Biochemist: The target is a histidine kinase from the Terrabacteria group, possibly just one domain: MGIFLTSSDELYSFVKDEFGETDNYLIAMKHNSFAKSLLKATISTIYRNMDSSRNFILYFDEKGIHEKEMSFSDKSPFVLIPWNEIEEFTEDEKWNKVILKVNHLGKVYGYEIPFNGRIMKGNKERYNILHENSYHRLD

The starting nanobody, numbered sequentially along its chain, is: QLQLVESGGGLVQAGGSMRLSCAASGFGNIKAMGWHRQAPGKQRELVAKIYGGTTYYDDSVKGRFTISRDNTKNTVYLQMNSLKVEDTAVYYCAAISYDGNRWTAYWGQGTQVTVSS

In silico complex, binder last:
Amino acid sequence: MGIFLTSSDELYSFVKDEFGETDNYLIAMKHNSFAKSLLKATISTIYRNMDSSRNFILYFDEKGIHEKEMSFSDKSPFVLIPWNEIEEFTEDEKWNKVILKVNHLGKVYGYEIPFNGRIMKGNKERYNILHENSYHRLD
Amino acid sequence: QLQLVESGGGLVQAGGSMRLSCAASGFGNIKAMGWHRQAPGKQRELVAKIYGGTTYYDDSVKGRFTISRDNTKNTVYLQMNSLKVEDTAVYYCAAISYDGNRWTAYWGQGTQVTVSS
Repeated sequence: MGIFLTSSDELYSFVKDEFGETDNYLIAMKHNSFAKSLLKATISTIYRNMDSSRNFILYFDEKGIHEKEMSFSDKSPFVLIPWNEIEEFTEDEKWNKVILKVNHLGKVYGYEIPFNGRIMKGNKERYNILHENSYHRLD
Repeated sequence: QLQLVESGGGLVQAGGSMRLSCAASGFGNIKAMGWHRQAPGKQRELVAKIYGGTTYYDDSVKGRFTISRDNTKNTVYLQMNSLKVEDTAVYYCAAISYDGNRWTAYWGQGTQVTVSS
């Protein structure tokens, strides 16, 4: 897993092996739950920042968002977040990234999608494709 | 008021054809439209969708059903040919909108399609 994630080409190959040839994925950094952070932000800002930056593969299809953490030690499969369990889905596009917010069963998750970076190469183009195709959502 | 209104359902013999319509009103920016169906005792399933100029079909209807959209009227159509008894279901129109920040899914009330042998 770790060696596969050192370049965008290796990551593309990993996604292709799992889902077939596709542009329907993003490489993300997942933020802490916003609901939890309201209580802890004043006490543990430094602690929260130390825990906040984990990298994920997000694959999008008609079923929902398939999420997998990129970790040297984590071999777990993709976890499906079904569209019909997502209560709110928003985009906040900046000049160098987009922030996706997903409200899953009352719990809000933030995904930062940088447009630059070694493993982030292709994110902008894939985001544009997903945005134009409504993330393959019809649910 | 945001509305999706289906029409065109009813009773048809196996092997026959039927055309469903769904008119969207009150929407500002519809990115995708499509059809789901729900047979008695079954889960709702995607039948077809159209987004941009691109179409998607479930394998069970490919070659028999055709989705099209009239962008000037915000209306989507489902032409259903070579109908089978297993196509019997309530057909729901769906639309996905984007307001510059939020993605939202909308559903119609449904229209019954009954295919008799």

Structural biologist: Every structure and binding effect here is computed, a prediction about the interface rather than a measurement.

Biochemist: Is the nanobody with Y51R and N101V predicted to bind less well than the start?

Structural biologist: No, far better binding is predicted. In CDR2, Tyr51 only rests against target Asn133, whereas Arg51 hydrogen-bonds to it and to the Glu132 backbone, and forms a salt bridge with Glu132. In CDR3, Val101 loses one hydrogen bond to target Glu91 but keeps the backbone pairing with it and the packing against Thr90. Binder Lys49 also gains a salt bridge to target Asp139. The charge pairs plausibly help, though neither mutation is tested alone. This becomes the parent sequence.

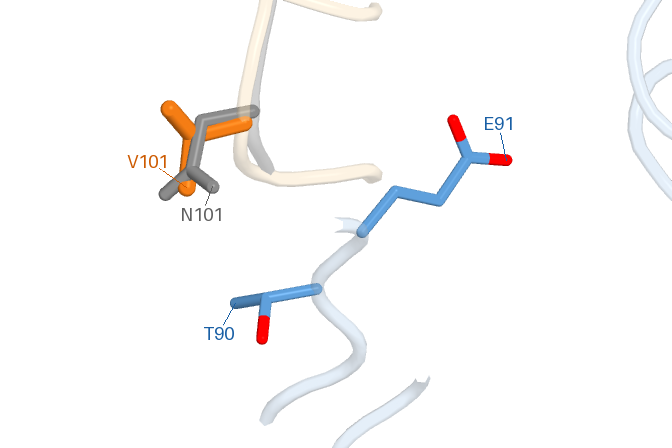
N101V beside target Thr90 and Glu91, with the old side chain gray, the new one orange and target residues blue. In every panel, a dashed line is a polar contact in that particular model; only those that persist from model to model count as bonds in the text.

Biochemist: Describe the predicted binding consequence of K31Y.

Structural biologist: Improvement. Lys31, in CDR1, only grazes target Ser134. Tyr31 lies against target Glu132 and Ser134 and hydrogen-bonds to the backbone of His131 and Glu132. A flat ring probably covers this helix end better than a flexible chain does. The parent sequence now includes Tyr31.

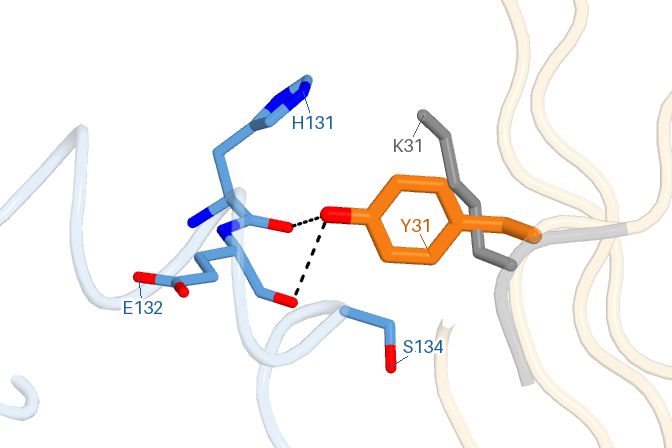
K31Y beside target His131, Glu132 and Ser134.

Biochemist: What is the expected outcome of A95L with T104Y?

Structural biologist: Predicted binding is comparable to that of the parent sequence, which stays unchanged. Both CDR3 positions remain marginal: 95 just brushes target Leu138, and Tyr104 skims target Glu87, Glu88 and Arg137. The added bulk finds no substantial contact.

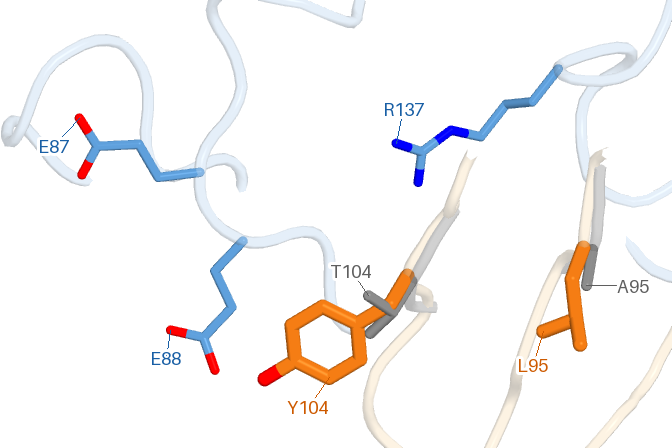
T104Y and A95L with target Glu87, Glu88 and Arg137.

Biochemist: Is I96L expected to be harmful to binding?

Structural biologist: Yes, it is predicted to be harmful, so the parent sequence stands. Ile96, in CDR3, sits against target Ser134, Arg137 and Leu138. Leucine loses the Ser134 contact, perhaps because it branches farther from the backbone.

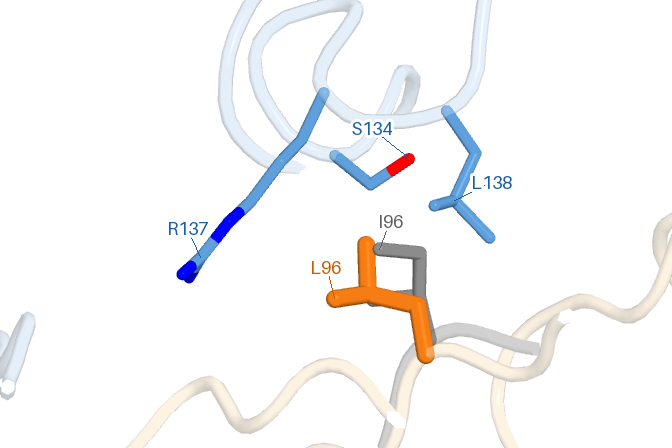
I96L beside target Ser134, Arg137 and Leu138.

Biochemist: Is Y31R with T104D predicted to let the binder engage the target more strongly?

Structural biologist: No, far less strongly by prediction, and the pair is dropped. It removes the ring lying on target Glu132 and Ser134 and puts an acid near target Arg137. No reliable complex emerges, so contacts cannot apportion the loss.

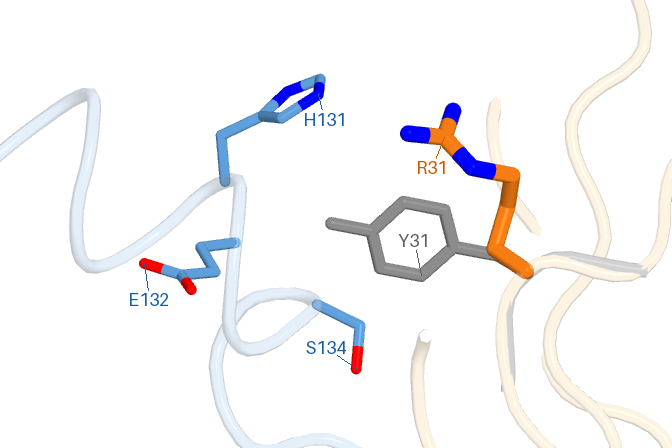
Y31R overlaid on the parent pose, with target His131, Glu132 and Ser134.

Biochemist: Is weaker binding predicted for K49S with R51F?

Structural biologist: Yes, far weaker binding is predicted, and neither is kept. In the parent sequence, these CDR2 residues form salt bridges with target Asp139 and Glu132, respectively. The variant's placement is uncertain, but losing both positive charges is a plausible cause.

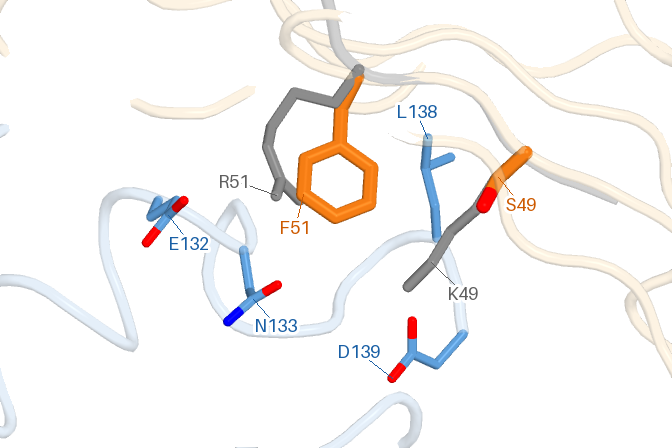
R51F and K49S overlaid on the parent pose, with target Glu132, Asn133, Leu138 and Asp139.

Biochemist: What is the predicted effect of Y31F?

Structural biologist: None. Phe31 loses the hydrogen bonds to the target backbone but still lies against Glu132 and Ser134, suggesting that the ring matters more than the hydroxyl. Tyr31 stays.

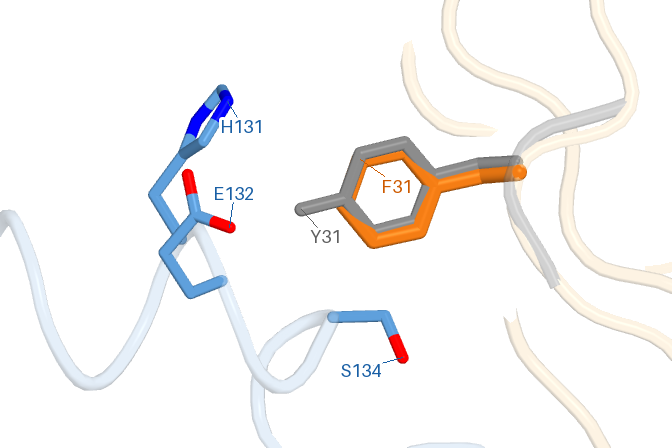
Y31F beside target His131, Glu132 and Ser134.

Biochemist: Report the expected outcome of Y31H.

Structural biologist: Likely comparable to the parent sequence, which is retained. His31 keeps only the packing against target Glu132, so a smaller aromatic ring appears sufficient.

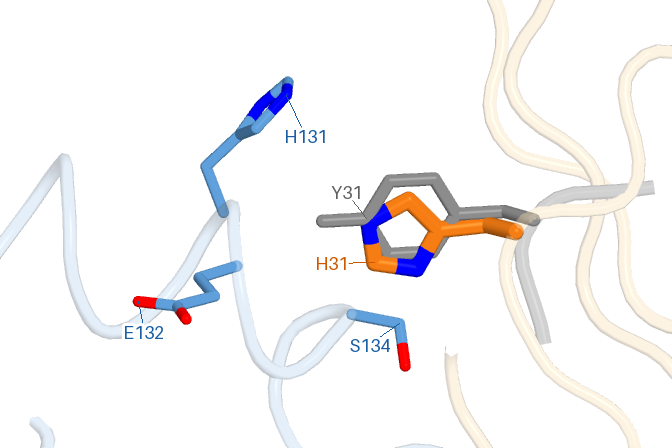
Y31H beside target His131, Glu132 and Ser134.

Biochemist: Is Y31Q with R51Y likely to be harmful?

Structural biologist: Yes, binding is predicted to suffer, and both are discarded. Gln31 scarcely reaches target Ser134, while Tyr51 gives up the salt bridge and hydrogen bonds at target Glu132 and Asn133. Either loss could contribute.

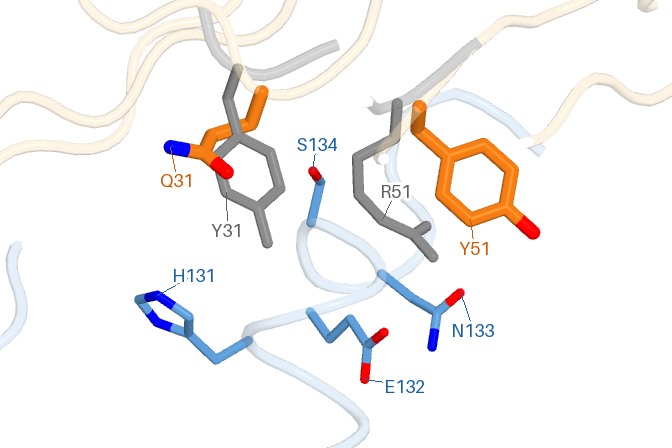
Y31Q and R51Y with target His131, Glu132, Asn133 and Ser134.

Biochemist: Is I96V with Y98M expected to strengthen engagement?

Structural biologist: No, it is predicted to be much weaker, so the parent sequence stands. Valine shortens the side chain facing target Ser134, Arg137 and Leu138. Methionine removes a CDR3 tyrosine that packs against target Glu91 and His131 and hydrogen-bonds to Glu91. The modelled complex is too uncertain to show which matters more.

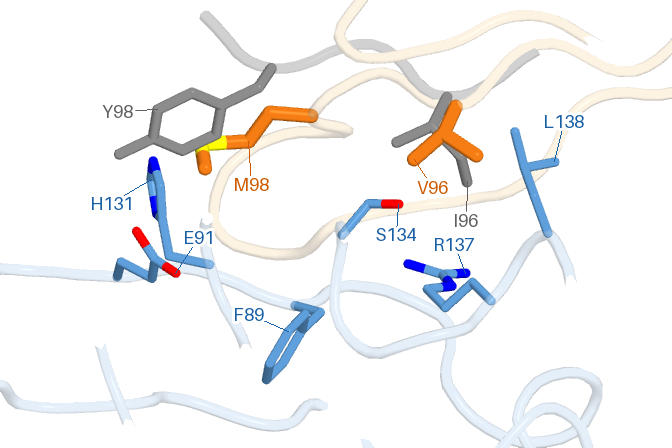
I96V and Y98M overlaid on the parent pose, with target Glu91, His131, Ser134, Arg137 and Leu138.

Biochemist: Would the Y31D variant be expected to bind less well?

Structural biologist: Yes, much weaker binding is predicted, and it is set aside. There is no dependable structure, but aspartate both removes the ring and brings negative charge near target Glu132, which may repel it.

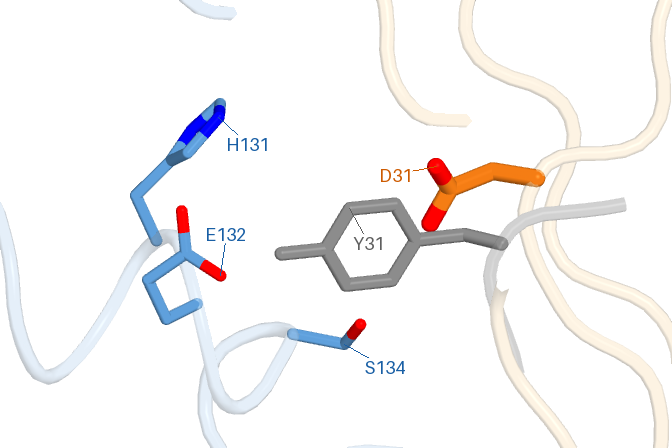
Y31D with target His131, Glu132 and Ser134.

Biochemist: Sum up the predicted consequence of R102Y.

Structural biologist: Steep decline. Arg102, in CDR3, lies along target strand residues Glu88 and Thr90 and forms a salt bridge with Glu88. The variant cannot be placed reliably, possibly because tyrosine cannot replace that charge pair. Arg102 stays.

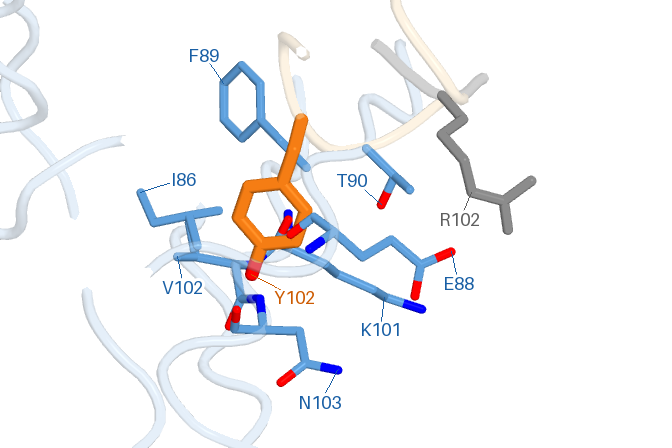
R102Y overlaid on the parent pose, with target residues including Glu88, Phe89 and Thr90.

Biochemist: What outcome is expected for I96L with V101A?

Structural biologist: Predicted binding is impaired relative to the parent sequence, so the pair is not adopted. Leu96 again misses target Ser134. Ala101 keeps its backbone bond to target Glu91 but loses the packing against Thr90. Since I96L alone is also unfavorable, alanine's share is unclear.

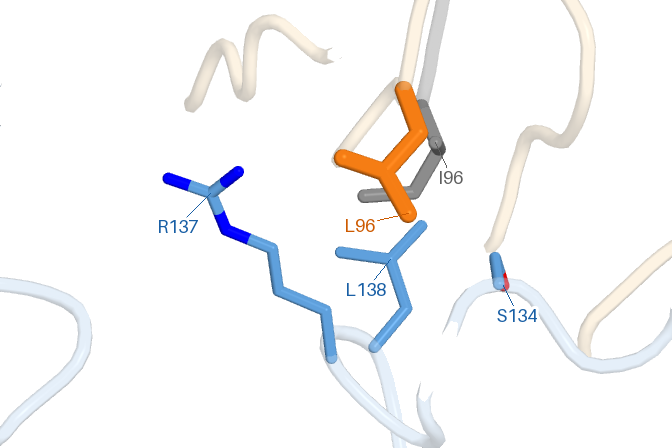
I96L with target Ser134, Arg137 and Leu138.

Biochemist: Is Y31S expected to harm binding?

Structural biologist: Yes, harm is predicted, and Tyr31 remains. Ser31 makes only glancing contact with target Ser134, consistent with this site preferring a ring's broad surface.

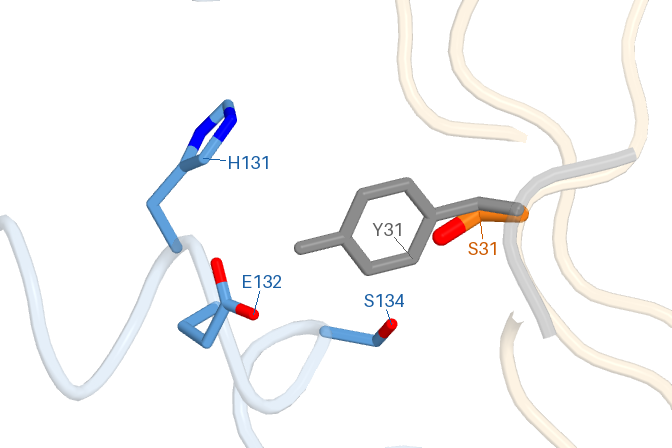
Y31S beside target His131, Glu132 and Ser134.

Biochemist: Is G34N with K49Y predicted to let the binder engage more strongly?

Structural biologist: No, far less strongly in the prediction. The nanobody adopts a different pose. Its position 49 trades the salt bridge with target Asp139 for a hydrogen bond to target Asn49 and packing there and on Met50. CDR1 position 34 moves from the fringe of target Leu138 to that of Ile46 and Met50. Lost charge or crowding at the former glycine could be responsible. Neither mutation is kept.

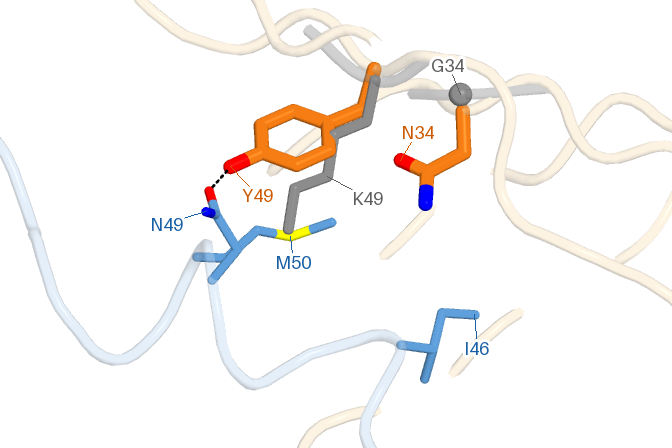
K49Y and G34N, with the parent binder overlaid on the new pose, near target Ile46, Asn49 and Met50.

Biochemist: Would poorer binding be expected with W103Y?

Structural biologist: Yes, far poorer binding is predicted, so Trp103 stays. This CDR3 residue contacts target Phe89, Glu91, His131, Ser134 and Tyr135, pairs with the Phe89 backbone and hydrogen-bonds to Glu91. Tyrosine yields no trustworthy arrangement, and may be too small to span strand and helix.

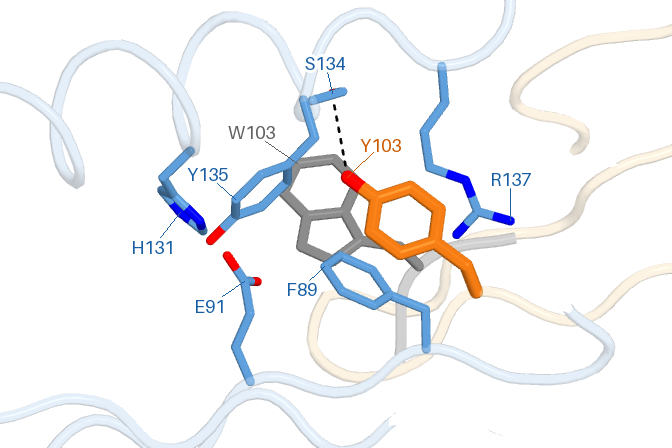
W103Y with target Phe89, Glu91, His131, Ser134, Tyr135 and Arg137.

Biochemist: What is predicted for A32K with I96L?

Structural biologist: Improvement. Ala32, in CDR1, hardly reaches target Leu138. Lys32 hydrogen-bonds to target Ser134 and the Arg137 backbone and forms a salt bridge with Asp139. Leu96 still lacks the Ser134 contact, while binder Ala105 and Trp107 now meet target Leu138. Because I96L alone is unfavorable, the gain points to lysine, whose reach and charge seem to suit the target's tail. Both mutations enter the parent sequence.

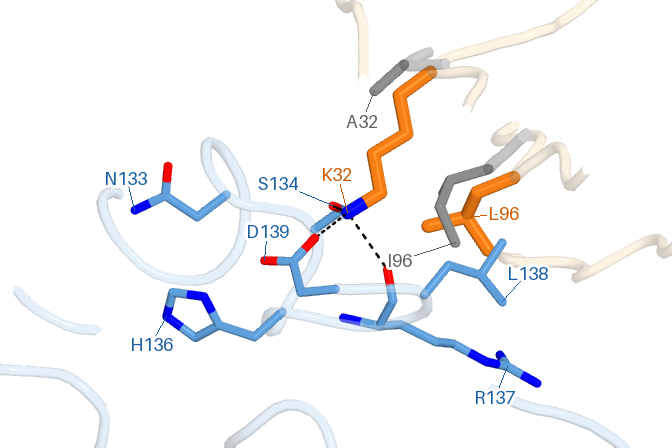
I96L and A32K with target Asn133, Ser134, His136, Arg137, Leu138 and Asp139.

Biochemist: Report the expected outcome of the step combining Y31S and A105Q.

Structural biologist: Binding is expected to be much impaired relative to the new parent sequence, and both are dropped. Ser31 hydrogen-bonds to target Ser134 but loses tyrosine's packing and backbone bonds. Gln105, in CDR3, still contacts target Leu138. However, binder Lys32 loses its bond to target Ser134, and target Leu138 loses a hydrogen bond from binder His36 and packing from Leu96. The disturbance seems to spread, though neither mutation can take the whole blame.

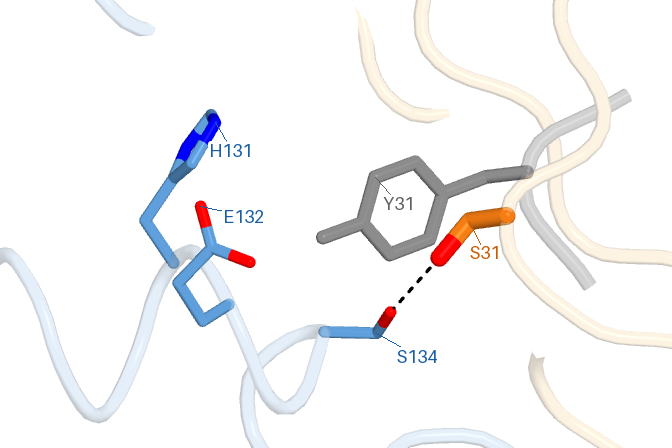
Y31S with target His131, Glu132 and Ser134.

Biochemist: Which design ranks best overall?

Structural biologist: The one carrying K31Y, A32K, Y51R, I96L and N101V. Its interface is confidently modelled, and it is predicted to bind far better than the start: QLQLVESGGGLVQAGGSMRLSCAASGFGNIYKMGWHRQAPGKQRELVAKIRGGTTYYDDSVKGRFTISRDNTKNTVYLQMNSLKVEDTAVYYCAALSYDGVRWTAYWGQGTQVTVSS

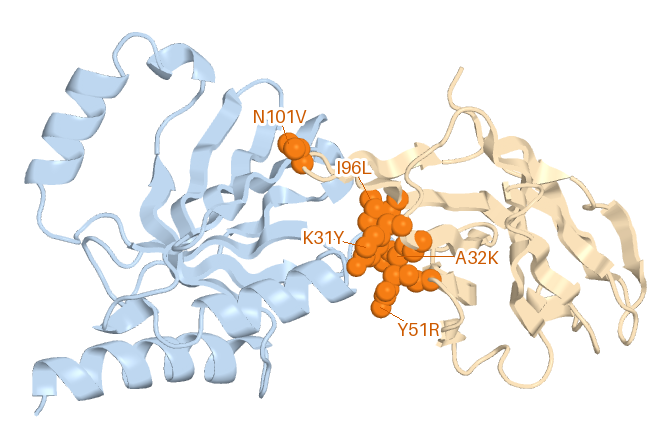
The whole final complex, with the target pale blue, the binder pale orange and side chains that differ from the start as orange spheres.

Biochemist: What does this target want from a binder?

Structural biologist: The predictions favor a CDR3 that pairs with the target's Glu88 to Glu91 strand through the backbones of binder positions 101 and 103, with a large Trp103 bridging strand and helix and Tyr98 alongside. They favor positive side chains facing the target's acids: binder Arg102 for Glu88, Arg51 for Glu132, and Lys32 and Lys49 for Asp139. Binder position 31 prefers an aromatic ring, whether tyrosine, phenylalanine or histidine. Target Leu138 is cradled by binder His36, Ala94, Leu96, Ala105 and Trp107.

They disfavor serine or aspartate at binder position 31, tyrosine at 102 or 103, and Leu96 without Lys32. Removing the CDR2 charges also looks costly, although that evidence comes only from paired mutations.